# Shaping a nanobody interface against acetoacetate decarboxylase

The target is an acetoacetate decarboxylase from Micromonosporaceae, or possibly one domain of it. The site spans helices, strands and loops, and offers a mixture of nonpolar side chains, charged groups and exposed backbone.

Target sequence: MPVLDPPELTATGSPLPSVRALVEERIIFNYRLPADHLERLLPVAWLTPQLVNGDAVASVCVLRLSKVTAGPVPSLFGVRSVSAARRYGVLDQRSGGRPAVFVTERTTNSALGSLFTGAGFSAQHEHLSATISRDDESFVVALGNDHFNGRAVPAQRWSSSLFPTPGDFSAFLAGGIRSYGTSRYEGQLTVLDLRKEDNGYEPLAAREVRGSLVQPWLDAGAVLDSVARTTNATYRWTYHGLTRRP

Starting nanobody: QVQLVESGGGLVQAGGSLRLSCAASGRTFSLYAMGWYRQAPGKQRELVAAISRRGDTIYGDFVKGRFTISRGNAKNTVYLQMNSLSVEDTAVYYCAAISENVWLDYLRRESRYLYWGQGTQVTVSS

This is the structural model for those sequences.
């Protein structure tokens, strides 16, 4: 696991117990996004786009979770949820340009959203219906009514302009341990670290992908690049608190 | 591409009121922060009001409580209610949008806005 610099936290930032979960499945929809579009949207000067072949990377990540627990609580008492995040690949210039993630939207079907999202009382998230299901050979993702709908099938081979090989995709994801998220506190971002024990990703081929969650990307000229799925992973989130813009 | 269309401009007497509307295309409106800017001839474009995705508002200093911005997400529309108008409010009023929920302070920065309407003329007669 990479060694990360300690975050610069505000006085209001407090760590919480780590949250653990079994990730029964995670489906990621990756988009190529114009670099200048992301530059305009980033909320602080010390975050810059993480470019891959000149494009920014924007993703919708959906997780079906079980055994969600915090601190010393045994996994036997864990809960289930489906959660989603709207993410951008960024570089953390306060840490020498280290890869990180910027998260603008969190969605969950669980009222227990606080500790799992790593955001608790500090972050904003939406409580919407959220499912990952199977329809014959298809994986079907639905968030709310029109928020996000994705249908994809297993793919025979990896196909991506951003990530020529599955290994390139895995390396990109491995670099994104630290995430910064929008918070309700002006000028302050949530700081969350993710430790992953993954089983690798299989390619999917998109059939239908649409919704208000991704339409702003499409309006800016973004293109769906790749869809990937993993199963039976173990994740641990550590929320550190809030950091401010310098 | 997002299209923004302003309406509700026109001629009004000093002390009067107008309500501007800005209709946005598509169902992505709820993901946009919205702003109203104005530009008088020979002057720089300046912030009138902005509203975040979640409904938080900011105003230009000259507004002094006379104007109110609001949004109707179900109708994909942002509104500017302008009361107690004076001749100095004569300008072209532009609607603008940015696709992320950013902090309110950043909504003051004209360069952050990605999409702009064509503008609607407001003329206040004395």
């Amino acid at each position: 696991m990479p060694v990360l610099d300690p975050p610069e936290l505000t006085a209001t930032g407090s760590p919480l117990p780590s949250v653990r979960a079994l990730v029964e499945e995670r489906i990621i929809f990756n988009y190529r996004l114009p670099a200048d579009h992301l530059e305009r949207l980033l909320p602080v000067a010390w975050l810059t786009p993480q470019l891959v072949n000149g494009d920014a990377v924007a993703s919708v990540c959906v997780l079906r979770l079980s055994k969600v627990t915090a601190g010393p609580v045994p996994s036997l008492f864990g809960v289930r949820s489906v959660s989603a995040a709207r993410r951008y690949g960024v570089l953390d210039q306060r840490s020498g340009g280290r890869p990180a993630v910027f998260v603008t939207e969190r969605t969950t079907n669980s009222a227990l959203g606080s500790l799992f999202t790593g955001a608790g009382f500090s972050a904003q998230h939406e409580h919407l219906s959220a499912t990952i299901s199977r329809d014959d050979e298809s994986f079907v993702v639905a968030l709310g009514n029109d928020h996000f709908n994705g249908r994809a099938v297993p793919a025979q081979r990896w196909s991506s302009s951003l990530f020529p090989t599955p290994g390139d995709f895995s390396a990109f994801l491995a670099g994104g341990i630290r995430s910064y998220g929008t918070s309700r506190y002006e000028g302050q971002l949530t700081v969350l670290d993710l430790r992953k024990e993954d089983n690798g990703y299989e390619p999917l081929a998109a059939r239908e992908v649409r919704g208000s969650l991704v339409q702003p990307w499409l309006d800016a000229g973004a293109v769906l690049d790749s869809v990937a799925r993993t199963t039976n992973a173990t994740y641990r989130w550590t929320y550190h608190g809030l950091t401010r813009r310098p | 591409q997002v299209q923004l269309v302003e309406s509700g401009g026109g001629l009004v007497q000093a002390g009067g009121s107008l309500r501007l509307s800005c209709a946005a295309s598509g169902r992505t409106f709820s993901l946009y922060a919205m702003g109203w800017y104005r530009q008088a001839p020979g002057k720089q474009r300046e912030l009138v009001a902005a509203i975040s995705r979640r409904g938080d508002t900011i105003y230009g200093d000259f507004v002094k409580g006379r104007f109110t911005i609001s949004r109707g997400n179900a109708k994909n529309t942002v509104y500017l209610q302008m009361n107690s108008l004076s001749v100095e409010d004569t300008a072209v009023y532009y609607c603008a949008a940015i696709s992320e929920n950013v902090w309110l302070d950043y909504l003051r920065r004209e360069s952050r806005y990605l999409y702009w309407g064509q503008g609607t003329q407001v003329t206040v007669s004395s």

All structures and outcomes here come from computation, and none has been confirmed by experiment.

In the starting model, with each chain numbered sequentially, the binder's CDR1 loop lies against target S212, P216 and D219, while CDR3 supplies most of the remaining contacts. There, binder E100 forms a salt bridge with target R86, and binder W103 rests on target P43 and the E186–L189 loop. Each step edits the parent, meaning the best design so far.

## Step 1: R27K and W103N

The calculation strongly disfavors R27K with W103N, and the parent stays. In CDR1, binder R27 has no lasting contact with the target, whereas W103 covers target P43 and the E186–L189 loop. The variant cannot be placed reliably, so its contacts are unknown. Exchanging a broad aromatic ring for a small polar amide is the likelier cause, although the edits are not tested separately.

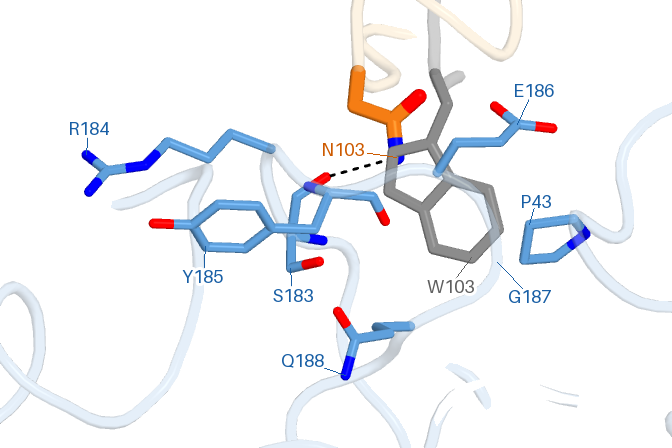
W103N beside target P43 and S183–Q188, with the old side chain in gray, the new one in orange and target residues in blue. Each close-up shows one of several predicted models, with close polar atoms joined by dashes; the description keeps to bonds found in a majority of the models.

## Step 2: I98L and W103F

I98L with W103F leaves the prediction about level, so neither CDR3 edit is kept. Binder L98 loses the contact that isoleucine makes with target L41. F103 retains the neighbors of the tryptophan and also reaches target R245, while binder V102 settles against target P43. Set beside step 1, this suggests that a smaller side chain can serve at position 103 if it remains aromatic.

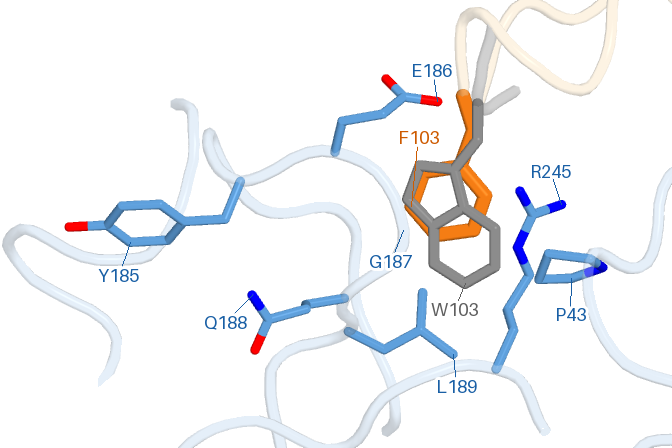
W103F among target P43, Y185–L189 and R245.

## Step 3: L31I and I98Y

L31I with I98Y is favored by the calculation, and the variant becomes the parent. In CDR1, I31 touches target S212 and P216 just as leucine does. In CDR3, Y98 keeps the contact with target L41 and adds a hydrogen bond to its backbone. Tyrosine offers both a nonpolar ring and a polar tip, which plausibly explains the gain, though I31 may contribute.

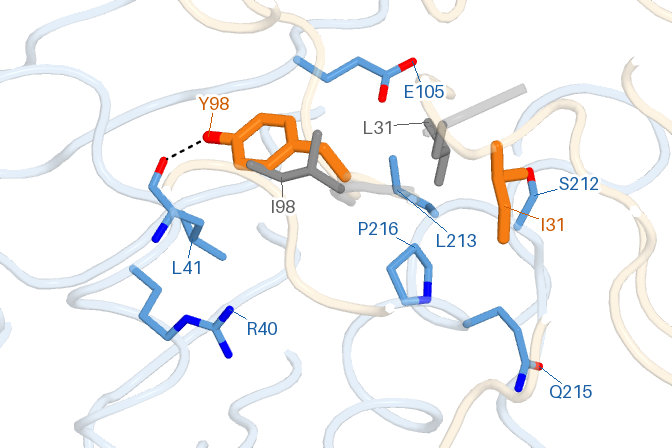
L31I and I98Y with target R40, L41, S212 and P216.

## Step 4: Y98V and E100R

Y98V with E100R is heavily disfavored and is discarded. No dependable pose emerges. In the parent, binder E100 pairs with target R86 and hydrogen bonds to target Y88 and T104, so arginine would bring a positive charge toward another positive charge. Valine also lacks the reach and hydroxyl of binder Y98. Either change could be costly.

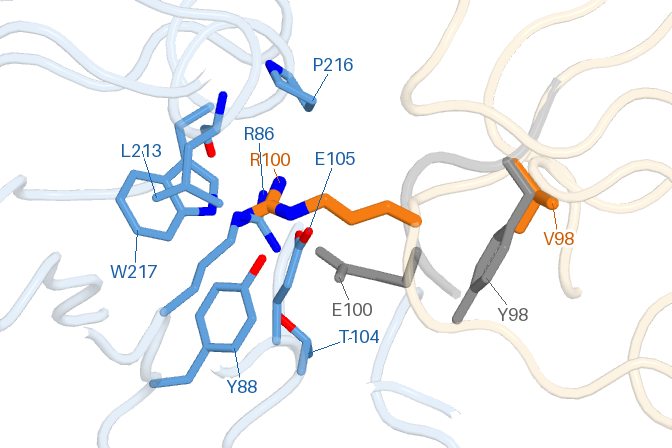
E100R and Y98V, with the variant laid onto the earlier pose, near target R86, Y88, T104 and E105.

## Step 5: S30R and I58L

The calculation favors S30R with I58L, and both carry forward. Binder S30 in CDR1 has no persistent partner, while R30 just grazes target D146. Position 58 in CDR2 makes no steady contact before or after. Attraction between arginine and aspartate may help, but contacts this faint do not explain the result well.

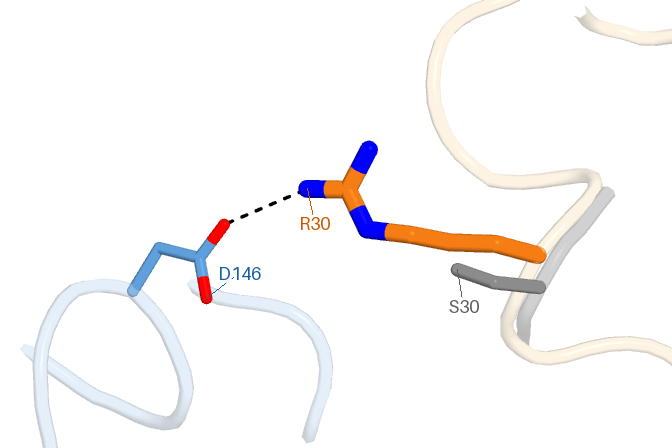
S30R beside target D146.

## Step 6: T28F and D105N

T28F with D105N is neither favored nor disfavored, leaving the parent in place. Binder T28 touches target Q215, and the larger F28 spreads onto target D146, G211 and S212 as well. In CDR3, D105 sits close to the like charge of target E186, whereas neutral N105 hydrogen bonds to it without that repulsion. Binder Y32 loses its contact with target P216, which might offset these apparent gains.

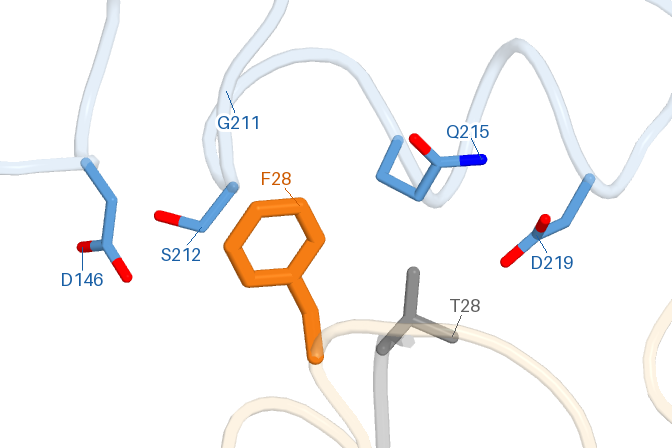
T28F with target D146, G211, S212, Q215 and D219.

## Step 7: I31L and Y98F

I31L with Y98F is disfavored by the calculation and is dropped. Binder L31 still meets target S212 and P216. F98 still leans on target L41, but the hydrogen bond to that residue's backbone is gone. Since phenylalanine is tyrosine without the hydroxyl, this points to a role for that group, although the reversal at position 31 may share the cost.

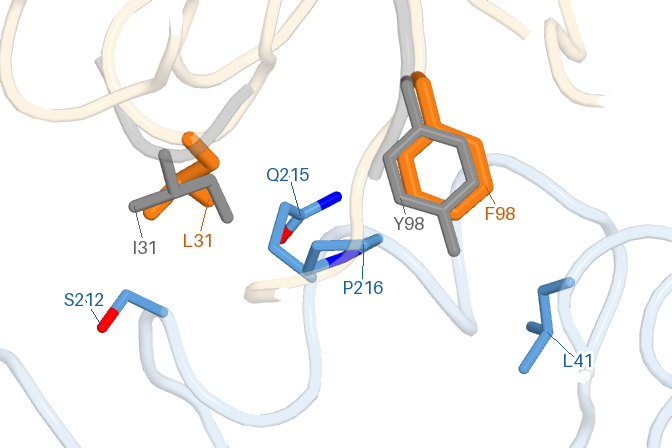
I31L and Y98F near target L41, S212, Q215 and P216.

## Step 8: T28V and E100D

The calculation disfavors T28V with E100D by a wide margin, so the parent stands. Binder V28 gives up target Q215 and only brushes target S212. D100 keeps the salt bridge to target R86 and hydrogen bonds to target Y88 and T104, but no longer lies against target L41. The pose shifts, and binder V2 and Y32 lose target D219. One reading is that the shorter acid reaches its partners only by displacing the nanobody.

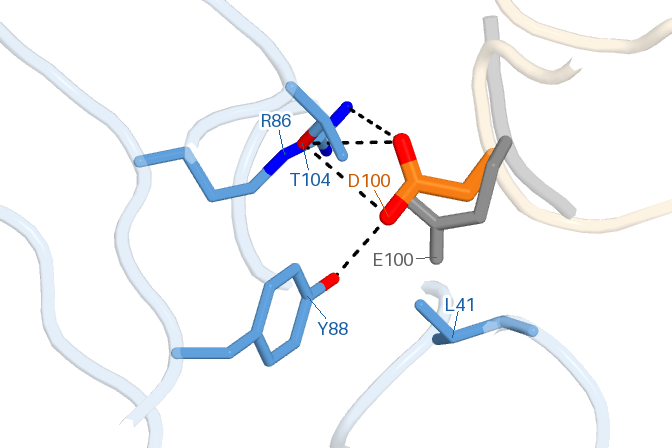
E100D among target L41, R86, Y88 and T104.

## Step 9: N101L and Y113A

N101L with Y113A is disfavored, and neither CDR3 edit is retained. Binder N101 hydrogen bonds to target Q124, whereas L101 settles against target L41, F102 and T104. A113 hardly meets target R40, to which Y113 makes a backbone hydrogen bond. The binder moves, and CDR1 loses contacts with target S212, P216 and D219. The new nonpolar contacts apparently fail to repay these losses.

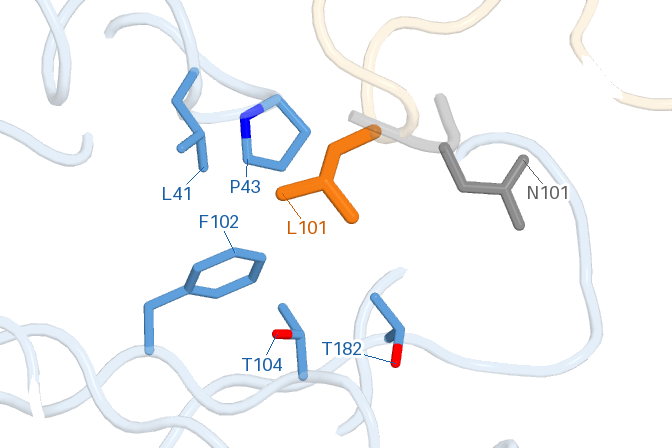
N101L, with the old binder laid onto the new pose, near target L41, F102 and T104.

## Step 10: I31L and Y98L

The calculation disfavors I31L with Y98L, and the parent is unchanged. Binder L98 has no lasting hold on target L41, as in step 2. In a shifted pose, L31 moves to target H147, and binder V2 and Y32 lose target D219. Because L31 keeps its usual partners in step 7, the missing ring at position 98 is the likelier source of the movement.

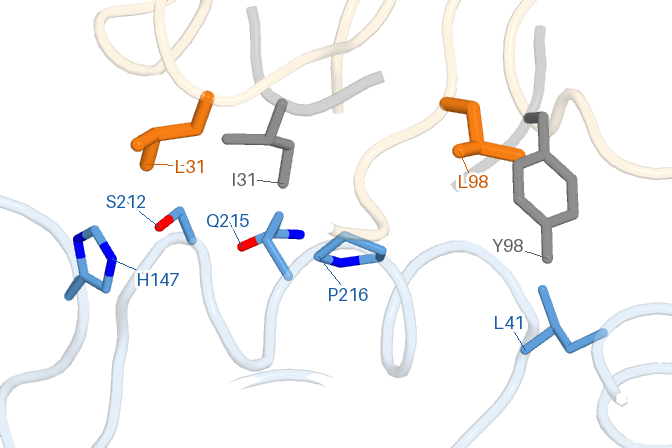
I31L and Y98L with target L41, H147, S212 and P216.

## Step 11: T28F and Y113W

T28F with Y113W is favored and gives a new parent. Binder F28 again extends from target Q215 across D146, G211 and S212, while W113 preserves the backbone hydrogen bond to target R40. Nearby, binder Y98 moves its hydrogen bond from the backbone of target L41 to that of R40. Binder Y106 also bonds to that backbone, and binder L114 gains contact with target L41.

T28F brings no net gain with a different companion in step 6, so the benefit may depend on W113 and this CDR3 rearrangement.

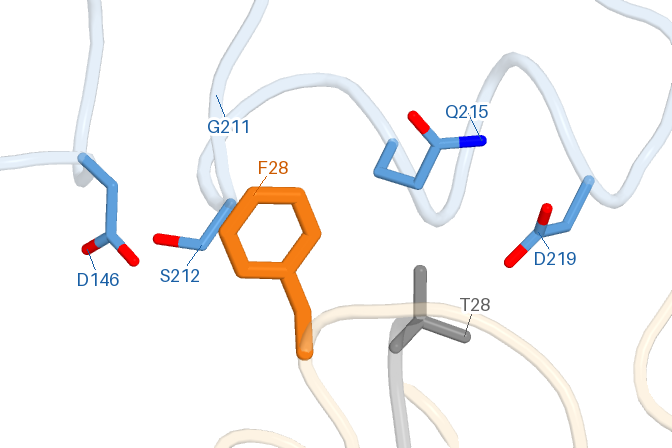
T28F beside target D146, G211, S212 and Q215.

## Step 12: F28T and E100H

F28T with E100H is sharply disfavored by the calculation and is set aside. The model finds no trustworthy placement. Threonine withdraws the broad CDR1 contact of binder F28, and histidine cannot offer a negative charge to target R86. Earlier parents dock with T28, so the loss of binder E100 is the stronger suspect.

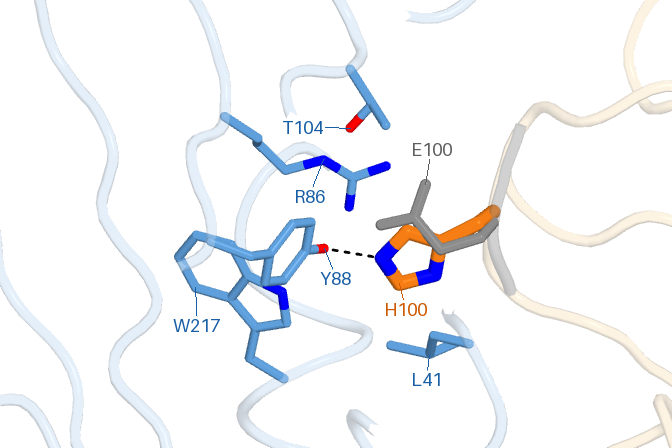
E100H near target L41, R86, Y88, T104 and W217.

## Step 13: E100F and W103F

The calculation strongly disfavors E100F with W103F, and the parent remains. Again the pose is too uncertain to read. F100 can supply neither the salt bridge nor the side-chain hydrogen bonds of glutamate. F103 lacks the ring NH of W103, a residue that now hydrogen bonds to the backbone of target S183. Since F103 is tolerated in step 2, position 100 probably accounts for more of the loss.

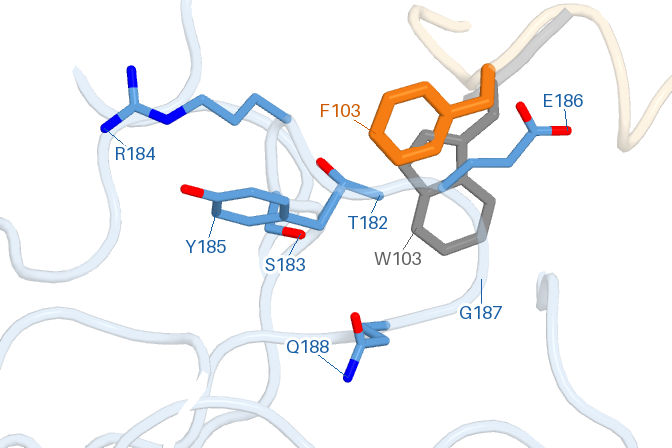
W103F, with the variant laid onto the earlier pose, along target T182–Q188.

## Step 14: F28K and R54L

F28K with R54L is heavily disfavored and goes no further. Binder K28 forms a salt bridge with target D146 but abandons the ring's contacts with target G211, S212 and Q215. In CDR2, L54 rests against target Q124, which R54 only skims, and binder W103 loses target Y185. A new salt bridge may be poor compensation for broad contact, though removing the charge at position 54 could also matter.

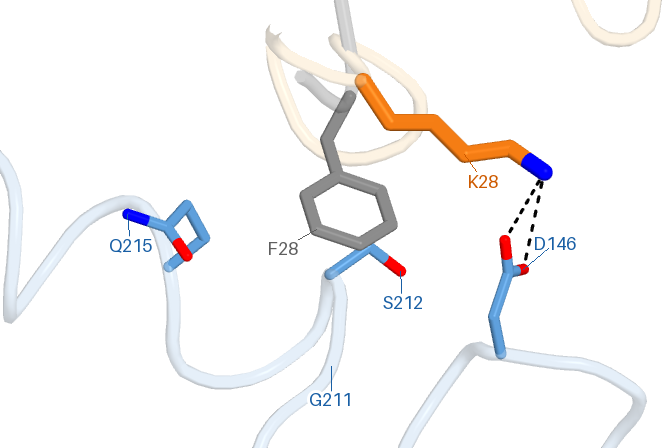
F28K with target D146, G211, S212 and Q215.

## Step 15: E100N and N101I

E100N with N101I is disfavored by a large margin, so the parent is kept. Binder N100 touches target L41 and hydrogen bonds to its backbone, but loses target R86, Y88 and T104. I101 trades hydrogen bonds with target T104 and Q124 for contact with target E105 and T182. Binder W103 also loses target S183 and Y185. Dismantling this polar network probably explains the outcome.

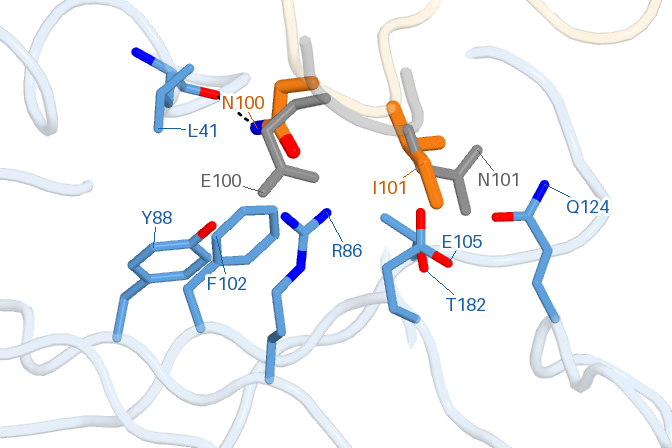
E100N and N101I among target L41, R86, Y88, E105, Q124 and T182.

## Step 16: D105N and R112K

The calculation favors D105N with R112K, and both CDR3 edits are kept. Binder N105 stays against target E186 and replaces charge repulsion with a hydrogen bond. K112 lies against target R40, which R112 scarcely reaches, and binder N101 gains hydrogen bonds to target A123 and T182. Relief of repulsion is a reasonable explanation, but D105N is also part of the neutral step 6, so it cannot take sole credit.

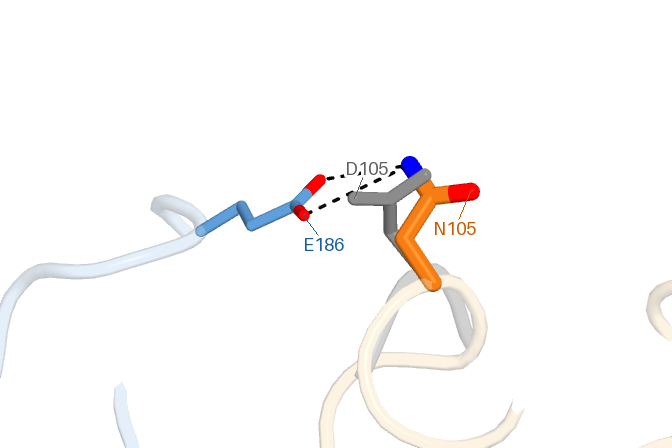
D105N beside target E186.

## What the target wants from a binder

The step 16 variant is the best design overall, and the calculation strongly favors it over the start. It carries T28F, S30R, L31I, I58L, I98Y, D105N, R112K and Y113W. Its interface is predicted with confidence, and binder R30 now forms a salt bridge with target D146.

Final nanobody: QVQLVESGGGLVQAGGSLRLSCAASGRFFRIYAMGWYRQAPGKQRELVAAISRRGDTLYGDFVKGRFTISRGNAKNTVYLQMNSLSVEDTAVYYCAAYSENVWLNYLRRESKWLYWGQGTQVTVSS

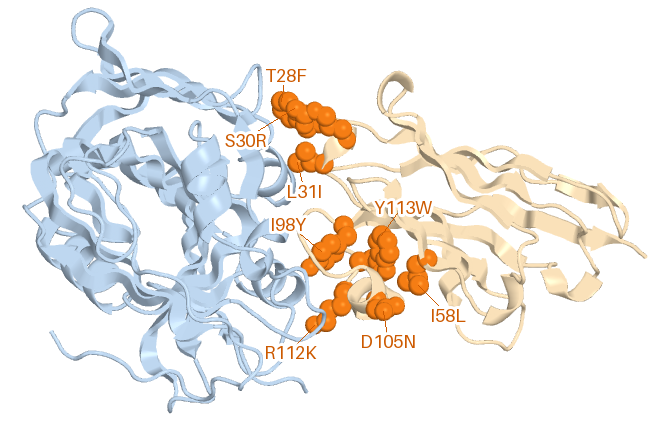
The whole final complex, with the target in pale blue, the binder in pale orange and side chains that differ from the start as orange spheres.

Above all, the predictions favor glutamate at binder position 100, facing target R86, Y88 and T104. Every variant that replaces it, even with aspartate, fares far worse, although each carries a second edit. Around it, they favor tyrosine at 98 for target L41 and the nearby backbone, a polar asparagine at 101, and an aromatic ring at 103 for target P43 and the E186–L189 loop.

In CDR1, the favored combination puts phenylalanine at 28 across target G211, S212 and Q215, arginine at 30 near target D146, and isoleucine at 31 against target P216. In CDR3, it places a neutral amide at 105 beside target E186, with lysine at 112 and tryptophan at 113. These preferences all rest on paired edits.

The predictions argue against smaller aliphatic residues in place of binder Y98, a small polar residue at 103, and nonpolar replacements at 100 or 101. They also disfavor the variants whose shifted pose parts binder Y32 from target D219, even when new contacts form elsewhere.